Nanobody substitutions against a Brevundimonas RelE/ParE family toxin

The target is a type II toxin-antitoxin system RelE/ParE family toxin from Brevundimonas.

Target sequence: MNIEFAQRALQDMRAQTDFIAGDKPGAALMVASRIESSIRNLSEFPNLGRAGSRAGTRELRVPKTPFIVVYRIAKSKVVILRIRHAAQNWR

Starting nanobody, numbered sequentially along the chain: QVQLQESGGGLVMTGGSLRLSCAVSGRNIDAYIIAWFRQAPGKEREFVSGMDLKLGWTYSADSVKDRFTISRDKTKNTVYLQMNSLKPEDTAVYYCAALPSSQWPSVPDPSAADYWGQGTQVTVSS

The predicted pose of the binder on its target:
Amino acid sequence: MNIEFAQRALQDMRAQTDFIAGDKPGAALMVASRIESSIRNLSEFPNLGRAGSRAGTRELRVPKTPFIVVYRIAKSKVVILRIRHAAQNWR
Amino acid sequence: QVQLQESGGGLVMTGGSLRLSCAVSGRNIDAYIIAWFRQAPGKEREFVSGMDLKLGWTYSADSVKDRFTISRDKTKNTVYLQMNSLKPEDTAVYYCAALPSSQWPSVPDPSAADYWGQGTQVTVSS
């Protein structure tokens, strides 16, 4: 399935990796790579995530990171909605 | 070097559809993000939709995300913008541009583009 990023998910990705890179650049690259690998898995296995807190969404934990990919499944694509920190409330 | 040529613009009624094409030629084109920008009279160029050609991942501006779809035909090296449910405010010159893949995950910015097409006019009448 094709992968599409909502504009806010792109902003989330940048903001979180930039925050880590300001302190620990090597960790930022590793986190970005793990997020990308998890998202790639959704193109083959779109139902890997669990039912999300919002109706119609799913959530996939990114291994060895505190991040969660929030997404939905559309007809021919997976739409990445948010990339949030597991300990944070988000809107 | 990369060359881009847009086509498919024209006049269409509100609620109608158009499909724009961006023919991409040159070396190492998979190292680029291909993005559509648009510029209405008196306004700055704004991002519409883009695709990382290596990953095949896409993203669109919120104003068009439910109406516009970007896709690629690898056999023709062409990137398409399918525009549905067109509105008068979509009237603009549409440009395709090639940006370095290192711009990911930034929202594509016109100032970061290495190459531009010449543009194709889209006019949506009421």

All structures and binding effects described here are inferred by computation, not measured.

Candidate 1. Calculations indicate that Gly56Arg is neutral toward complex formation. The binder's Gly56, in CDR2, only grazes target Ile3, and arginine does no more. The long, charged side chain finds no steady partner, so the starting design stays.

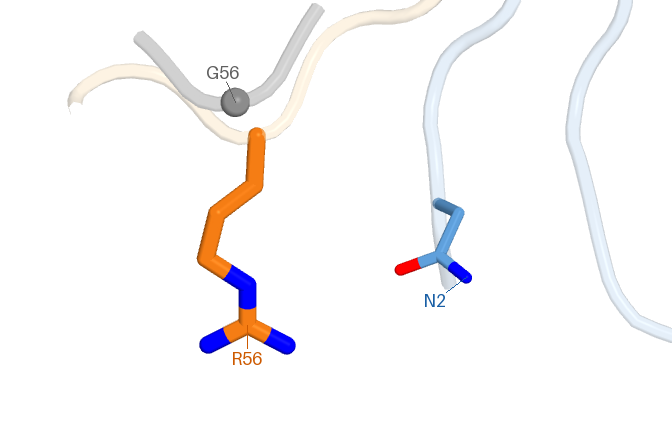
Gly56Arg beside target Asn2, with the old side chain in gray, the new one in orange and target residues in blue. The close-ups each come from a single predicted structure, whose polar contacts are dashed; some don't hold up in repeat predictions, and the text doesn't count them.

Candidate 2. Leu55Asn is worth a look, because it is predicted to improve binding greatly. The CDR2 leucine just brushes target Arg40, and asparagine makes no lasting contact with the target, so the contacts don't explain the gain. Possibly a small polar residue suits this spot beside a charged side chain better than a poorly buried hydrophobic one. Asn55 is carried forward.

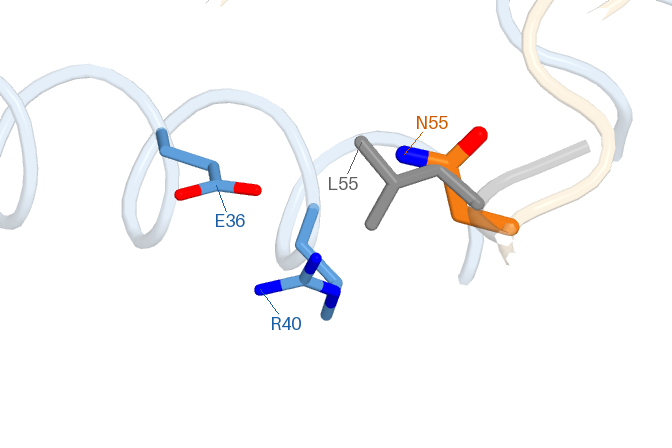
Leu55Asn with target Glu36 and Arg40.

Candidate 3. For Trp57Phe, predicted affinity declines from the best design so far. The CDR2 tryptophan lies against target Ile3 and Phe5 on a strand, and Glu36, Ile39 and Arg40 on a helix. Phenylalanine keeps the others but loses Ile39. The larger indole ring is probably needed to fill the space between strand and helix, and Trp57 stays.

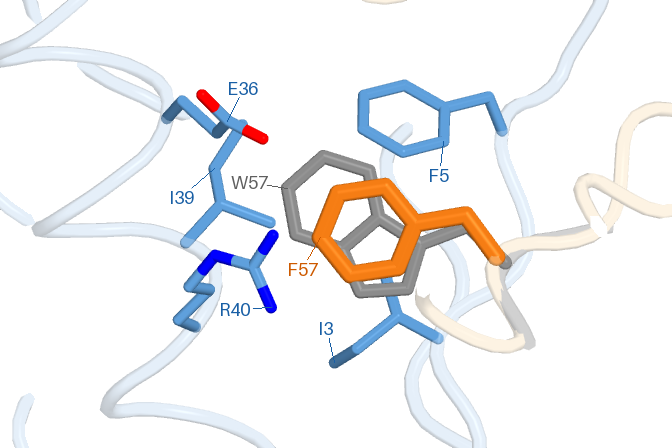
Trp57Phe with target Ile3, Phe5, Glu36, Ile39 and Arg40.

Candidate 4. My reading of the prediction is that Val107Leu leaves binding unchanged. In CDR3, valine rests on target Leu10, and leucine also reaches Gln7. The binder's Trp104 picks up Phe5 and Leu10 while leaving Thr17, but framework Ser60 loses its backbone hydrogen bonds to target Phe5 and Gln7. Gains and losses seem to cancel, and valine is kept.

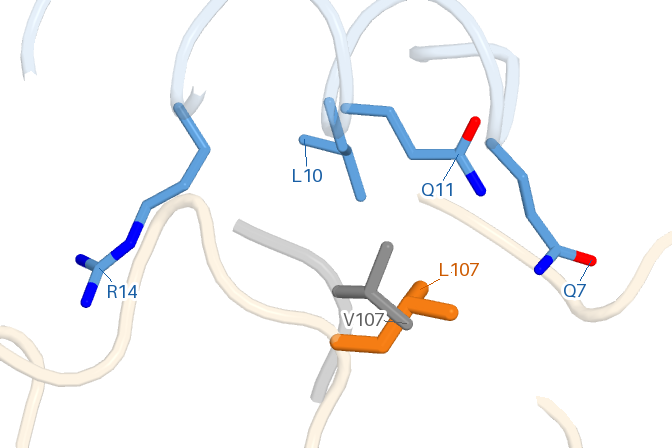
Val107Leu with target Gln7, Leu10, Gln11 and Arg14.

Candidate 5. With Thr58Met in place, the binder is expected to bind about as well as before. This CDR2 position pairs with the target strand through backbone hydrogen bonds to Ile3 and Phe5. Methionine preserves them, gives up threonine's side-chain bond to the Ile3 backbone, and lies against Asn2 and Glu4. The binder's Ser60 also gains a hydrogen bond to Glu4. The backbone pairing appears to matter more than the hydroxyl, and Thr58 remains.

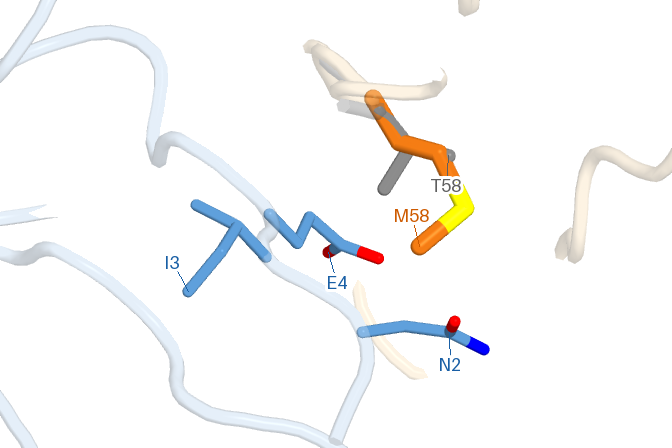
Thr58Met with target Asn2, Ile3 and Glu4.

Candidate 6. If Val107Thr is tested, the prediction is that it comes out behind the best design so far. Threonine has nearly the shape of valine, with a hydroxyl replacing a methyl, yet it hardly reaches target Leu10. The binder's Ser60 also loses its backbone bond to Gln7. A polar group is probably a poor partner for that leucine, so Val107 stays.

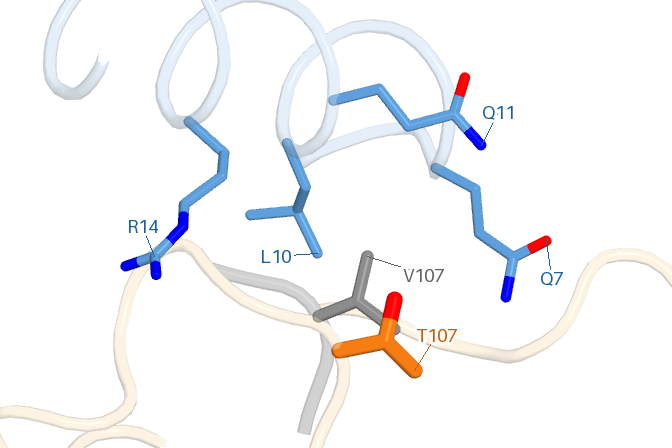
Val107Thr with target Gln7, Leu10, Gln11 and Arg14.

Candidate 7. Calculations indicate that Thr58Glu neither favors nor disfavors the complex. The backbone pairing with target Ile3 and Phe5 holds, while threonine's side-chain bond goes. Glutamate forms a salt bridge with target Lys77 but also sits against the like-charged Glu4, to which the binder's Ser60 now hydrogen bonds. Attraction and repulsion may offset each other, and the substitution is not kept.

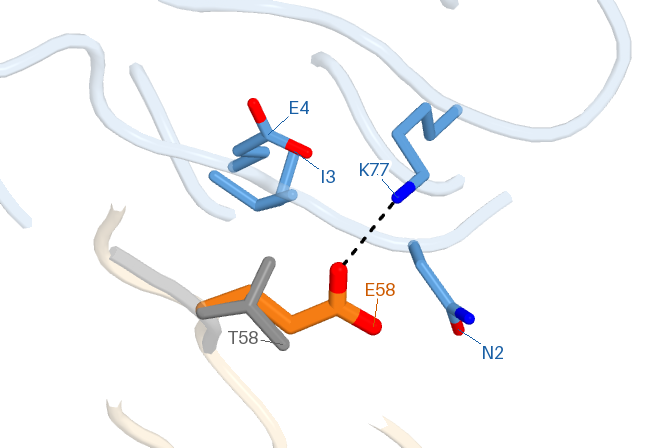
Thr58Glu with target Asn2, Ile3, Glu4 and Lys77.

Candidate 8. Pro108Asp deserves attention, because it is predicted to strengthen binding by a large margin. The CDR3 proline has no stable target contact, whereas aspartate lies against Gln7 and Leu10, hydrogen bonds to Gln7 and forms a salt bridge with Arg14.

The pose shifts as well. The binder's Trp104 leaves target Thr17, settles on Phe5 and Leu10, and hydrogen bonds to Glu36. Binder Asp62 loses its packing on target Gln7, and binder Asp66 its salt bridge with target Arg72. The gain could come from engaging the helix, from freeing the loop of a proline, or from the new pose, so it cannot be assigned to charge alone. The best design so far now carries Leu55Asn/Pro108Asp.

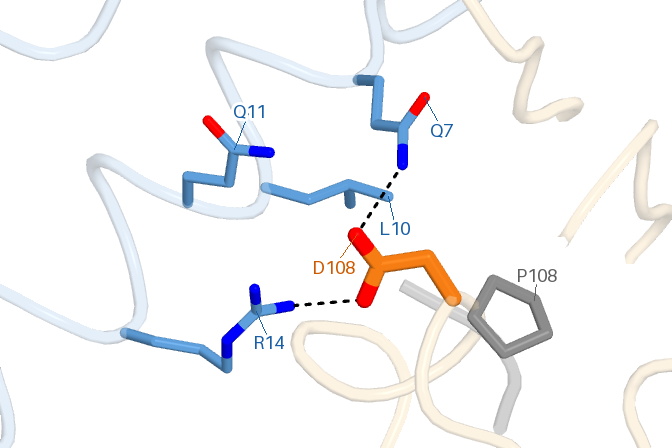
Pro108Asp with target Gln7, Leu10, Gln11 and Arg14.

Candidate 9. For Thr58Val, predicted affinity shows no departure from the best design so far. In this background threonine holds target Ile3 and Phe5 through its backbone only. Valine does the same and adds contact with Glu4, which also gains a hydrogen bond from the binder's Ser60. The hydroxyl again looks dispensable, but with no benefit from removing it, Thr58 stays.

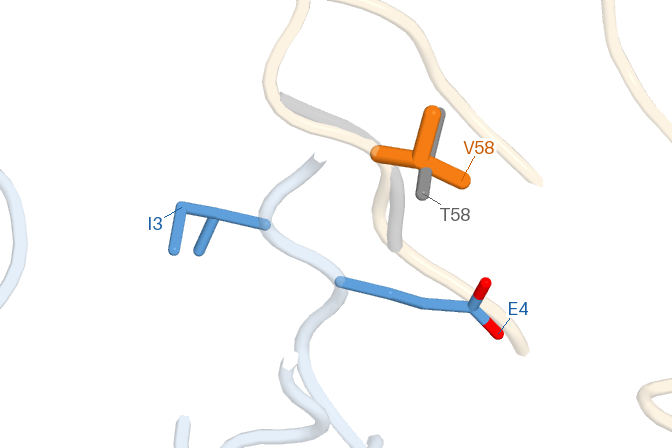
Thr58Val with target Ile3 and Glu4.

Candidate 10. My guess from the modelling is that Thr58Tyr weakens binding. Tyrosine keeps the backbone pairing, lies against target Ile3 and Glu4, and hydrogen bonds to Glu4. The binder's Asn55 gains hydrogen bonds to Glu36 and Arg40, and its Tyr59 reaches Ala6. However, Ser60 loses its backbone bonds to target Phe5 and Gln7, and Trp104 its bond to Glu36. The bulky ring may disturb how the binder sits along the strand, and it is dropped.

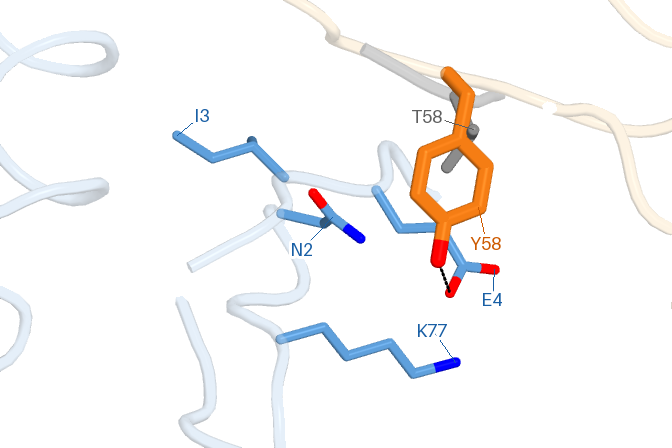
Thr58Tyr with target Asn2, Ile3, Glu4 and Lys77.

Candidate 11. With Thr58Met in place, now alongside Asn55 and Asp108, predicted binding is again about the same. Methionine keeps threonine's backbone bonds and adds contact with target Asn2 and Glu4, while the binder's Ser60 bonds to Glu4. A flexible chain seems to fit where the rigid ring does not, though it earns nothing, and threonine is retained.

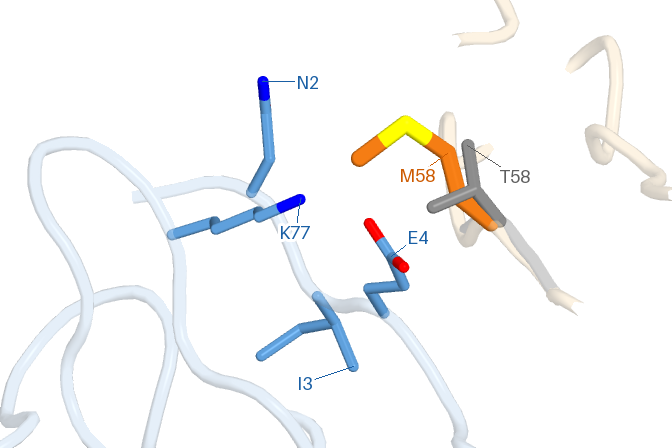
Thr58Met with target Asn2, Ile3, Glu4 and Lys77.

Candidate 12. If Asp108Leu is tested, it is expected to come out level with the best design so far. Leucine still lies against target Gln7 and Leu10 but cannot make the hydrogen bond or the Arg14 salt bridge. The binder's Pro105 loses its backbone bond to Arg14, and its Asp62 regains contact with Gln7. The charge therefore looks optional. What aspartate and leucine share is that they cover this part of the helix and neither is proline. Asp108 is kept.

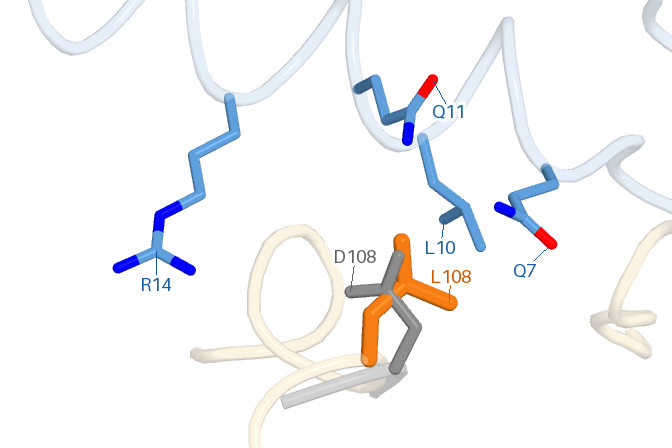
Asp108Leu with target Gln7, Leu10, Gln11 and Arg14.

Candidate 13. Calculations indicate that Ser106Gly has no real effect on complex formation. Serine and glycine alike only skim target Arg14. This CDR3 side chain appears to contribute little, and the added flexibility of glycine brings no evident benefit, so serine stays.

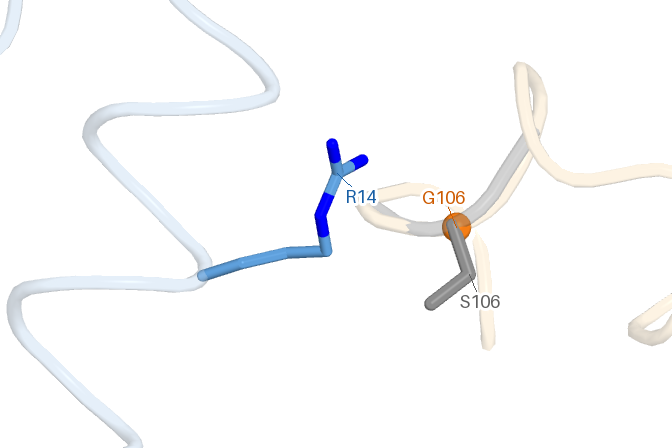
Ser106Gly with target Arg14.

Candidate 14. Tyr59Leu is worth a look, because it is predicted to impair binding. The CDR2 tyrosine rests on target Phe5 and Leu10, and leucine touches these plus Ala6 and Gln7. Despite that wider reach, the binder's Ser60 loses its backbone bonds to Phe5 and Gln7, and its Trp104 comes off Met13. The flat aromatic ring may be what keeps its neighbors properly seated. Tyr59 is retained.

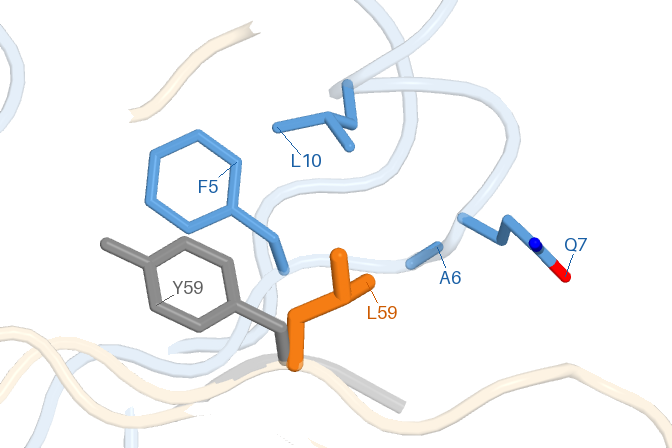
Tyr59Leu with target Phe5, Ala6, Gln7 and Leu10.

Candidate 15. For Val107Leu, this time with Asp108 next door, predicted affinity falls below the best design so far. Leucine contacts target Leu10 as valine does, but the surrounding loop rearranges. The binder's Trp104 loses Leu10 and its hydrogen bond to Glu36, and Pro105 comes off Met13. New contacts from binder Trp104 to target Ile35, Gln103 to Glu36 and Asp66 to Arg72 apparently don't compensate. The same substitution is neutral in candidate 4, which suggests that the shifted pose leaves less room here. Valine stays.

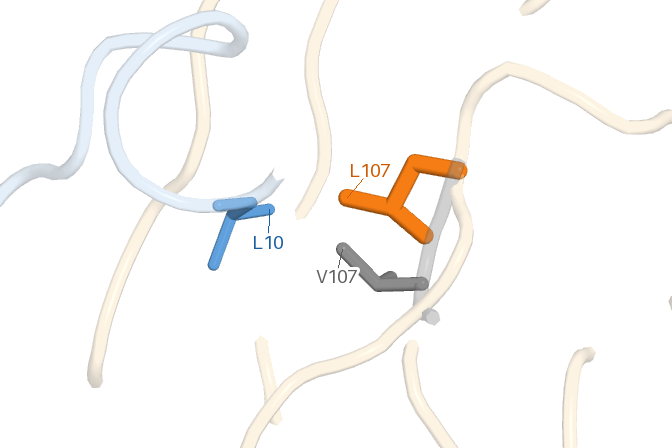
Val107Leu with target Leu10.

Candidate 16. My reading of the prediction is that Tyr59Arg weakens binding severely. Arginine touches target Ala6, Gln7 and Leu10 but gives up tyrosine's contact with Phe5. As with leucine, the binder's Ser60 backbone bonds and the contact between Trp104 and target Met13 disappear. Binder Lys54 and Asn55 gain polar contacts with Glu36, and Pro105 leans on Arg14. Losing the ring and bringing a charge to a hydrophobic patch probably explains why arginine fares worse than leucine. It is not carried forward.

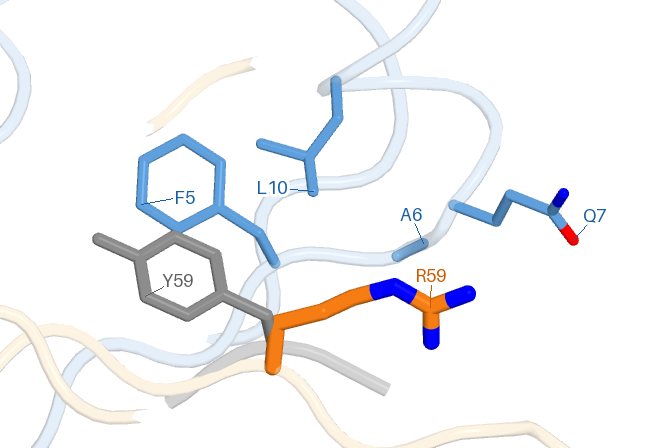
Tyr59Arg with target Phe5, Ala6, Gln7 and Leu10.

Candidate 17. With Trp104Phe in place, the binder is expected to hold the target about equally well. Phenylalanine covers the same target residues as the CDR3 tryptophan, namely Phe5, Leu10, Met13 and Glu36, without the hydrogen bond to Glu36. The binder's Val107 leaves Leu10, while Pro105 adds Leu10 and Arg14 and Phe47 reaches Gln7. Aromatic coverage seems to be the main job here, and the smaller ring suffices. Trp104 remains.

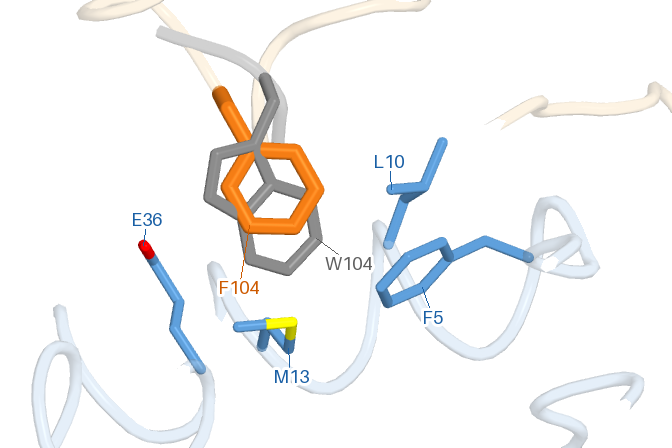
Trp104Phe with target Phe5, Leu10, Met13 and Glu36.

Candidate 18. If Gly56Thr is tested, it is predicted to finish level with the best design so far. Like glycine and arginine, threonine makes only glancing contact with target Ile3. The position appears to be peripheral and tolerant, and glycine is kept.

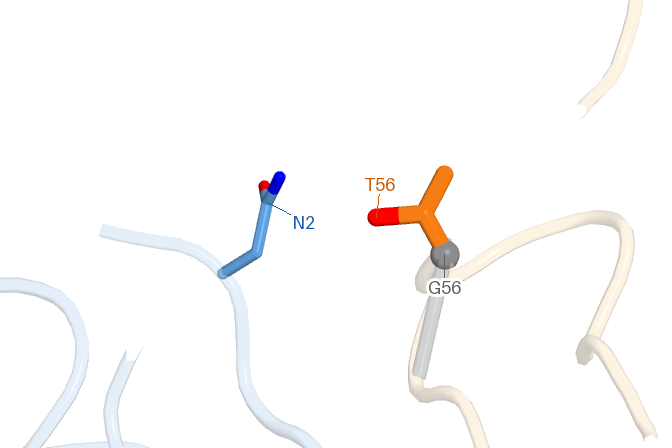
Gly56Thr beside target Asn2.

Candidate 19. Calculations indicate that Thr58Trp strongly disfavors complex formation. Tryptophan keeps the backbone bonds to target Ile3 and Phe5 and lies against Glu4. The binder's Tyr59 picks up Ala6 and Gln7 and its Pro105 picks up Arg14, but Ser60 loses its backbone pairing and Trp104 loses Met13. This resembles the tyrosine result with a larger ring and a larger penalty, suggesting that rigid bulk disrupts the strand pairing. Thr58 stays.

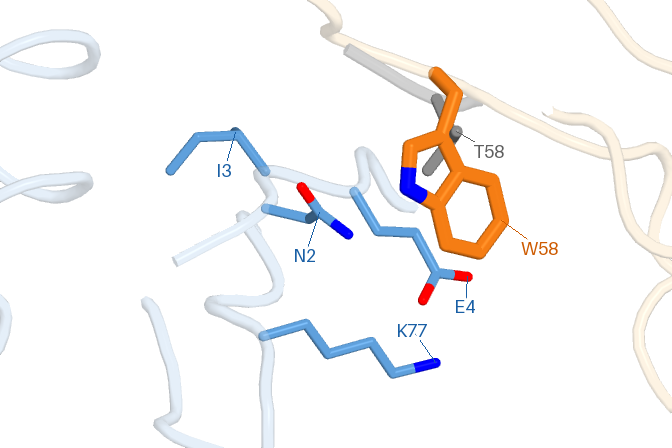
Thr58Trp with target Asn2, Ile3, Glu4 and Lys77.

The best design overall is candidate 8, carrying Leu55Asn/Pro108Asp. It is predicted to bind far better than the starting nanobody, and its interface is modelled with confidence.

Final sequence: QVQLQESGGGLVMTGGSLRLSCAVSGRNIDAYIIAWFRQAPGKEREFVSGMDLKNGWTYSADSVKDRFTISRDKTKNTVYLQMNSLKPEDTAVYYCAALPSSQWPSVDDPSAADYWGQGTQVTVSS

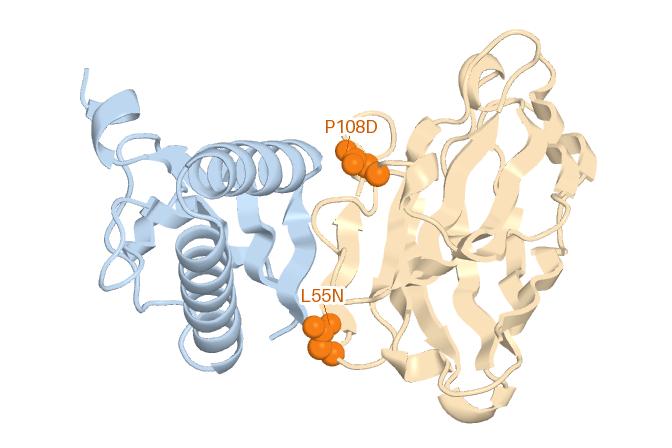
The whole final complex, with the target in pale blue, the binder in pale orange and the side chains that differ from the start as orange spheres.

Against this target, the predictions favor a binder that pairs its backbone with the N-terminal strand and covers the adjoining hydrophobic surface with aromatic rings. Binder positions 58 and 60 supply the pairing, to target Ile3, Phe5 and Gln7. Position 58 accepts threonine, valine, methionine or glutamate. Position 57 prefers tryptophan, which reaches Ile39, and position 59 prefers tyrosine against Phe5 and Leu10.

In CDR3, the predictions favor tryptophan or phenylalanine at 104 over target Phe5, Leu10 and Met13, with Pro105 beside Met13 and a compact, nonpolar valine at 107 against Leu10. Position 108 does best with a side chain that reaches Gln7 and Leu10, and either aspartate or leucine serves. Back in CDR2, asparagine is much preferred to leucine at 55, for reasons the contacts leave open. Positions 56 and 106 are indifferent to the substitutions tried.

The predictions argue against proline at 108, a smaller ring at 57, large aromatics at 58, leucine or especially arginine at 59, and threonine at 107, or leucine there once Asp108 is present. Extra contacts alone are a poor guide. Most of the disfavored substitutions cost Ser60 some or all of its backbone pairing, which makes that loss a useful warning sign, although candidate 4 shows it can be offset.